Scientist: The target is Peptidase A2 domain-containing protein, from Bacteria. Its sequence, which may be one domain of it, is: MGLFRVEIQVLPAVGDTVKTMSVLVDTGASYLALPGSLLTSLGYRPIDRQRVVFATGEAAVWDVAEVRVRLQGRERTVLAFLTPDGAPQLLGAQTLETFGLGVDPLGKRLIPVDAYLAYCS
The starting binder, a three-helix minibinder, is: SAEAAARRAHDALFFLQMHVWQEVSKAKGRKLSEELYIEFAAIRDETLERVLREIREAPPEEYERIIREHMEETHRRNMELARQQ
Everything said here about binding, structures and outcomes alike, comes from computational structure prediction, not from measurement.

Scientist: Does Phe15→Lys on helix 1, together with Ala42→Leu on helix 2, weaken binding?

Colleague: Yes, it is predicted to. The binder's Phe15 packs on the target's Gln50, Val52, Phe54, Trp62 and Phe81. Lys15 gains an H-bond to Gln50 and still touches Val52 and Trp62, but loses Phe54 and Phe81. A likely reason is that a charged chain suits this mostly hydrophobic patch poorly. Ala42 only grazes the target's Met1, and Leu42 has no steady contact. The mutations came together, so the blame can't be divided. The starting design remains the reference.

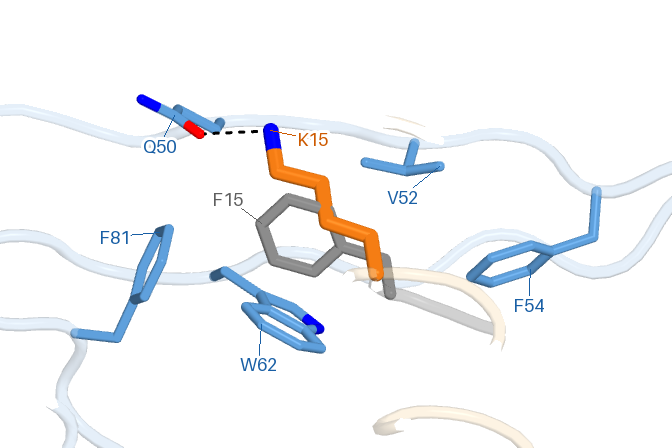
Phe15→Lys, with the old side chain in gray, the new one in orange and the target's Gln50, Val52, Phe54, Trp62 and Phe81 in blue. Here and below, any dashes link polar atoms that lie close in one sampled model; the description keeps to bonds found in a majority of the models.

Scientist: Is binding lost with Gln22→Leu, further along helix 1?

Colleague: No, the prediction is a gain. Gln22 packs on the target's Pro84; Leu22 keeps that contact and adds Ala87. Nearby, the binder's Phe14 now reaches Trp62 and Met18 reaches Ala87. Presumably a greasy side chain suits this loop better than a polar one. Leu22 is carried forward in the new reference.

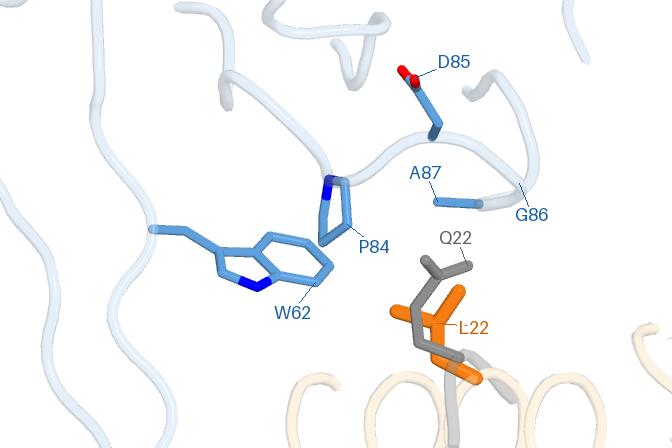
Gln22→Leu beside the target's Trp62, Pro84, Asp85, Gly86 and Ala87.

Scientist: Is complex formation with the target favoured or disfavoured by Arg68→Leu on helix 3?

Colleague: Neither; the predictions put it level with the reference. Arg68 packs on the target's Ala55, and so does Leu68. The charge apparently contributes little here, since removing it changes neither the contact nor the outcome. The reference keeps Arg68.

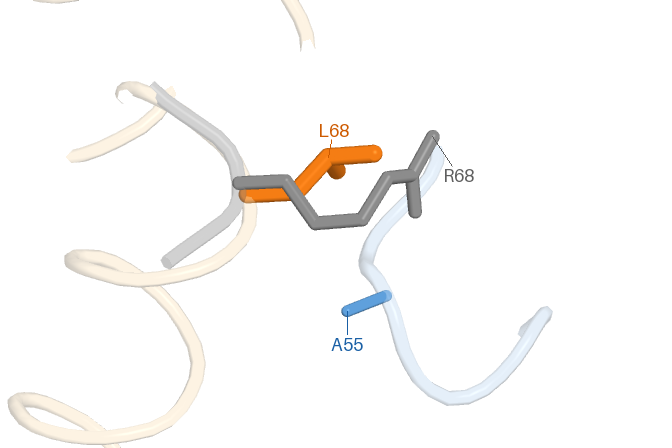
Arg68→Leu next to the target's Ala55.

Scientist: My supervisor wants this one checked: with Phe15→Ile, His19→Phe, Trp21→Tyr and Arg44→Ser together, is the design a better binder than the reference?

Colleague: No, it's predicted to be a much poorer one. Ile15 loses Phe54 and Phe81. Phe19 still packs on Phe54 but gives up His19's H-bond to Glu58, packing on that residue instead. Tyr21 stays on Pro88, as Trp21 did. On helix 2, Arg44 forms a salt bridge with the target's Asp26 and packs on Gly28; Ser44 has no steady contact. Losing that charge pairing may matter, but four mutations arrived at once and none can be singled out. The reference stands.

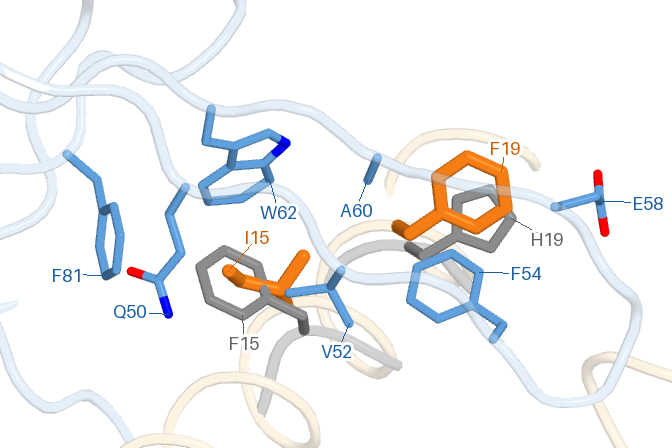
Phe15→Ile and His19→Phe, with the target's Gln50, Val52, Phe54, Glu58, Ala60, Trp62 and Phe81.

Scientist: Is the design with Ile38→Thr and Arg44→Thr, both on helix 2, going to bind the target worse?

Colleague: Yes, far worse by prediction. Ile38 packs on the target's Leu3, whereas Thr38 touches Met1 instead. Thr44, like Ser44 before it, makes no steady contact, so the salt bridge to Asp26 is gone again. An uncharged side chain can't replace that pairing, which probably contributes, though the Ile38 change is mixed in. Neither mutation is kept.

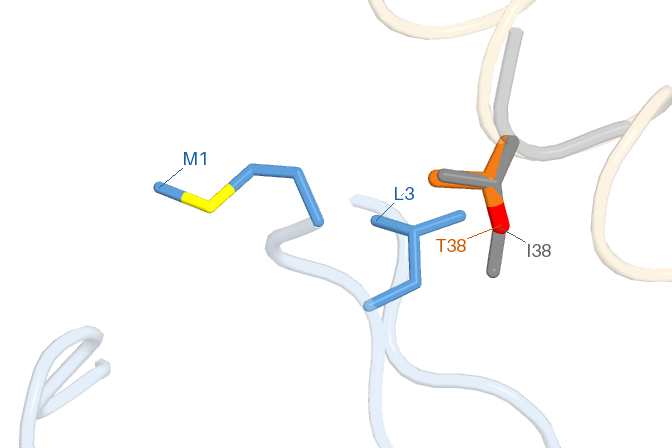
Ile38→Thr near the target's Met1 and Leu3.

Scientist: Does Phe14→Tyr on helix 1, made alone, weaken binding?

Colleague: Yes, the models predict weaker binding. Phe14 packs on the target's Ala29, Trp62, Phe81 and Leu90. Tyr14 keeps only Ala29 and Leu90, while the binder's Tyr37 gains a contact with Asp26. The two side chains differ by one hydroxyl, so the likely problem is a polar group placed among hydrophobic neighbours. Phe14 stays.

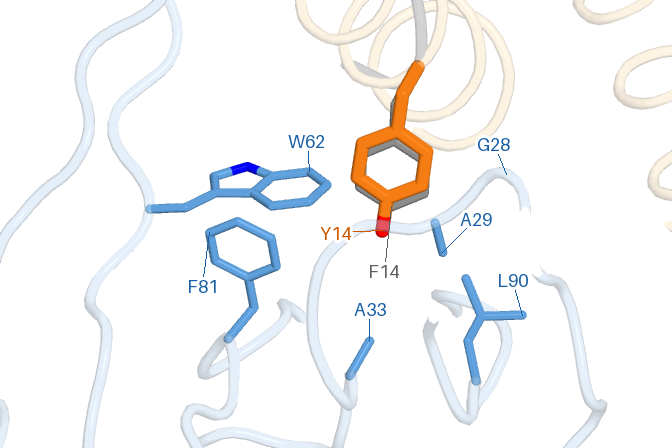
Phe14→Tyr, with the target's Gly28, Ala29, Ala33, Trp62, Phe81 and Leu90.

Scientist: Is binding lost with Arg44→Asn plus His75→Gln on helix 3?

Colleague: Yes, a large decline is predicted. Asn44 has no steady contact, so Asp26 loses its partner once more. Position 75 touches nothing steadily before or after. There are gains elsewhere, including an H-bond from the binder's His10 to Ser30 and a salt bridge from its Arg56 to Glu58, but they evidently don't compensate. The lost charge pairing is the likelier cause, though the design doesn't isolate it. The reference is unchanged.

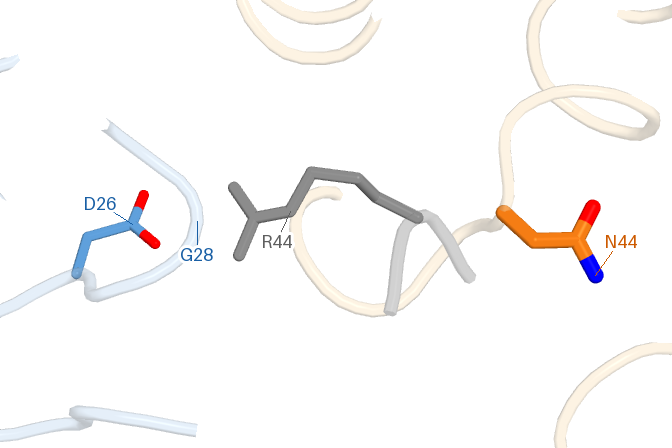
Arg44→Asn facing the target's Asp26 and Gly28.

Scientist: Is complex formation favoured or disfavoured by His10→Thr with Phe15→Leu, both on helix 1?

Colleague: Neither; it's predicted to be about as favourable as before. His10 H-bonds to the backbone of the target's Gly28 and packs on it, while Thr10 just grazes it. Leu15 holds Gln50, Val52 and Trp62 but loses Phe54 and Phe81. The binder's Leu22 picks up Trp62, which may offset part of the loss. The contacts alone would suggest a weaker design, so they don't fully explain the tie. Neither mutation is carried forward.

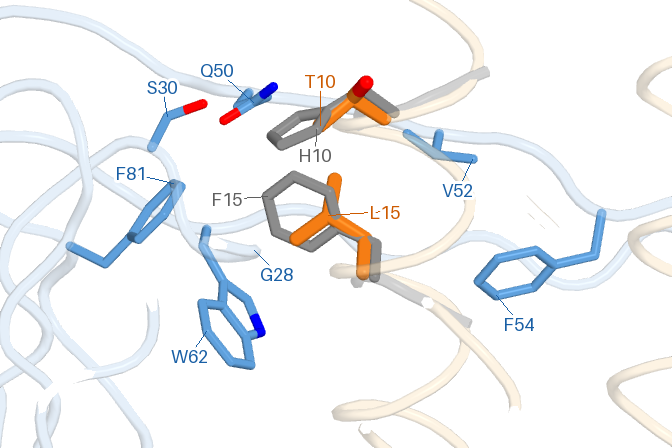
His10→Thr and Phe15→Leu, with the target's Gly28, Ser30, Gln50, Val52, Phe54, Trp62 and Phe81.

Scientist: Another for my supervisor: is the version with Asp11→Gly, Phe15→Val, Leu16→Trp and Met71→Phe a better binder than the reference?

Colleague: No, it's predicted to be a poorer binder. Asp11 H-bonds to the target's Ser30 and Gln50, and Gly11, having no side chain, can't. Val15 retains only Val52 of Phe15's five contacts, plausibly because it is much smaller. Trp16 keeps Phe54 and adds Glu58, while Phe71 loses Met71's contact with Phe54. The separate contributions remain unknown, and the reference stays.

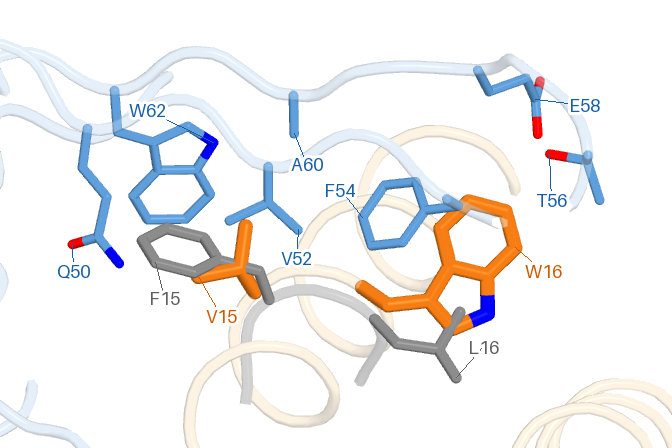
Phe15→Val and Leu16→Trp, with the target's Gln50, Val52, Phe54, Thr56, Glu58, Ala60 and Trp62.

Scientist: Is a design with only Arg44→Lys going to bind the target worse? It keeps the positive charge.

Colleague: Yes, worse is the prediction. Lys44 barely reaches Gly28 and the salt bridge to Asp26 disappears, even though the binder's Trp21 gains Gly86 and Ala87. This single mutation isolates the position: positive charge by itself isn't enough. Arg's larger, flatter charged group may suit the site better. Arg44 is retained.

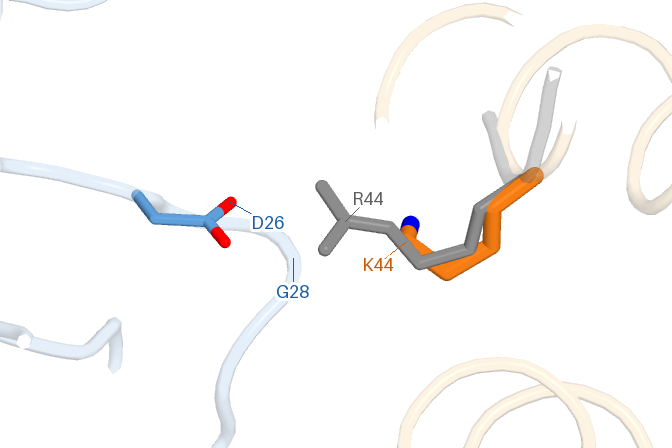
Arg44→Lys facing the target's Asp26 and Gly28.

Scientist: Does the pair Leu16→Met on helix 1 and Met71→Glu on helix 3 weaken binding?

Colleague: No, it's predicted to strengthen it. Met16 packs on the target's Phe54, just as Leu16 did. Glu71 keeps Met71's contact with Phe54, and adds packing on Ala55 and an H-bond to that residue's backbone. The new polar contact is a plausible source of the gain, but the pair wasn't separated. Both mutations join Leu22 in the new reference.

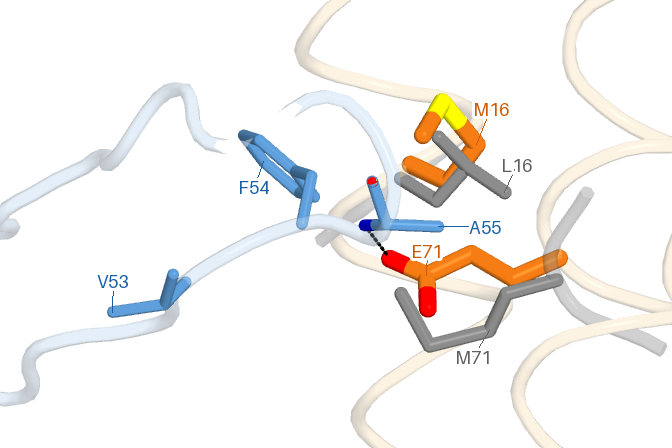
Leu16→Met and Met71→Glu around the target's Val53, Phe54 and Ala55.

Scientist: Is binding lost with His75→Tyr?

Colleague: No, it's predicted to be preserved, at about the same level. Neither His75 nor Tyr75 has a steady contact with the target, which fits the lack of any effect. His75 remains in the reference.

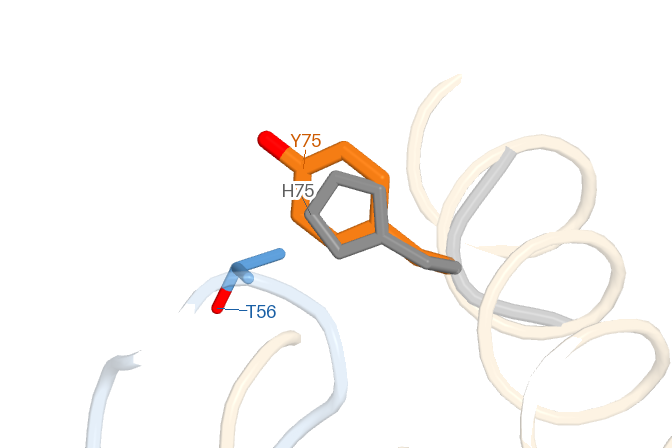
His75→Tyr near the target's Thr56.

Scientist: Is complex formation favoured or disfavoured by Leu22→Lys?

Colleague: Disfavoured, according to the predictions. Leu22 now packs on the target's Pro84, Gly86 and Ala87; Lys22 keeps only Pro84. The binder's Met18 also loses Ala87, though its Lys31 gains Gly86. As with Gln22, the more polar side chain does less well, probably because this loop offers mainly nonpolar contact. Leu22 stays.

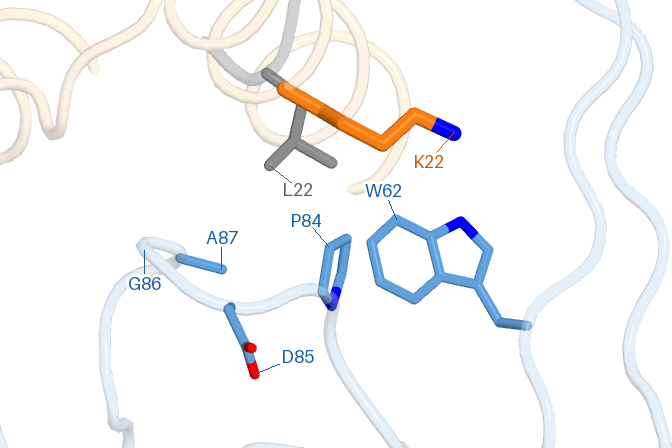
Leu22→Lys beside the target's Trp62, Pro84, Asp85, Gly86 and Ala87.

Scientist: Is Phe40→Met on helix 2, with His75→Tyr again, a better binder than the reference?

Colleague: No, the two are predicted to be on par. Position 40 has no steady target contact with either residue. Tyr75 does pack on Thr56 this time, yet that brings no clear benefit. One extra contact at the edge needn't change the outcome. The reference is kept.

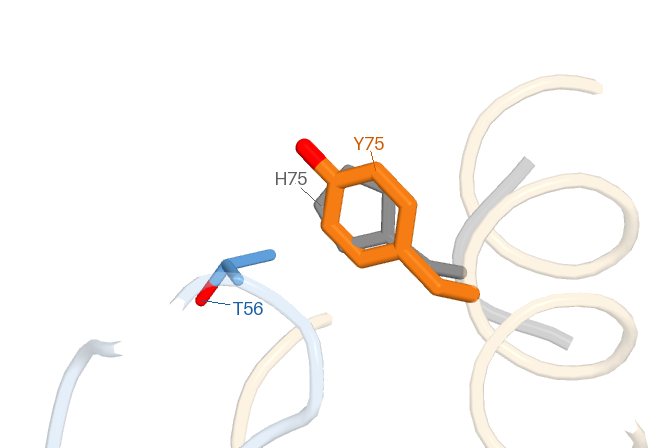
His75→Tyr, with the target's Thr56.

Scientist: Is the design with His10→Lys, Ala12→Leu, Trp21→Phe and Leu36→Ala going to bind worse?

Colleague: No, better, by prediction. Lys10 keeps an H-bond to the backbone of Thr27 and packing on Gly28, but loses His10's H-bond to the backbone of Gly28. Leu12 gains packing on Phe54 where Ala12 had no steady contact, a plausible benefit of a larger hydrophobic side chain. Phe21 gives up Trp21's H-bond to the backbone of Gly86 and only skims Gly86 and Pro88. Position 36 makes no steady contact either way. The credit can't be split, and all four mutations are carried forward.

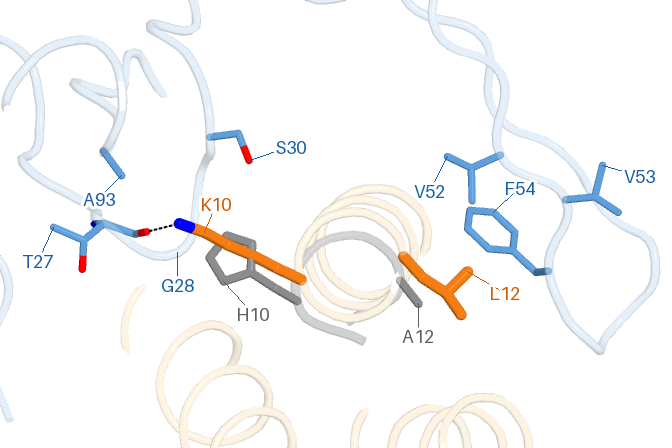
His10→Lys and Ala12→Leu, with the target's Thr27, Gly28, Ser30, Val52, Val53, Phe54 and Ala93.

Scientist: Does combining Lys10→Glu, Phe14→Met, Phe15→Ile and Asp45→Ala weaken binding?

Colleague: Yes, by a large margin in the predictions. Glu10 swaps the H-bond to Thr27's backbone for one to Ser30. Met14 loses Trp62 and Leu90, while Ile15 retains all five of Phe15's contacts. Ala45 removes a negative charge close to the target's Asp26, which might have been expected to help. Losing the aromatic ring at position 14 is one possible cause, but the four mutations aren't separated. The reference is unchanged.

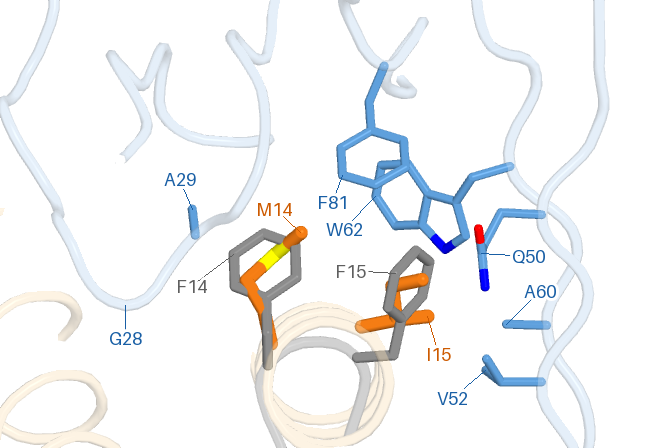
Phe14→Met and Phe15→Ile, with the target's Gly28, Ala29, Gln50, Val52, Ala60, Trp62 and Phe81.

Scientist: So which design is best overall?

Colleague: The reference carrying His10→Lys, Ala12→Leu, Leu16→Met, Trp21→Phe, Gln22→Leu, Leu36→Ala and Met71→Glu. It's predicted to bind far better than the starting design. Its sequence is: SAEAAARRAKDLLFFMQMHVFLEVSKAKGRKLSEEAYIEFAAIRDETLERVLREIREAPPEEYERIIREHEEETHRRNMELARQQ

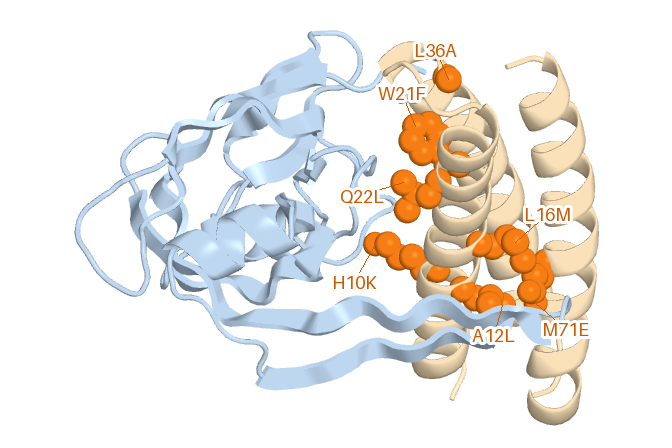
The whole final complex, with the target in pale blue, the binder in pale orange and the side chains that differ from the start as orange spheres.

Scientist: What does this target want from a binder?

Colleague: The predictions favor a hydrophobic helix 1 with well-placed charges around it. Position 14 wants Phe: Tyr alone is worse, and Met appears in a much weaker combination. Phe15 is the safest choice at its position, although Leu was tolerated alongside Thr10; Lys, Val and Ile appear only in weaker combinations. Position 22 wants Leu, since Gln and Lys both do less well against the loop around Pro84 and Ala87.

On helix 2, keep Arg44 opposite Asp26. Lys alone is worse, and Ser, Thr and Asn all sit in far weaker combinations. On helix 3, Glu71 looks useful near Ala55, and Leu12 on helix 1 looks useful against Phe54, though both arrived with other mutations. Positions 68 and 75 look permissive for the changes tried. Above all, avoid polar replacements at 14 and 22, and don't give up the Arg44 salt bridge.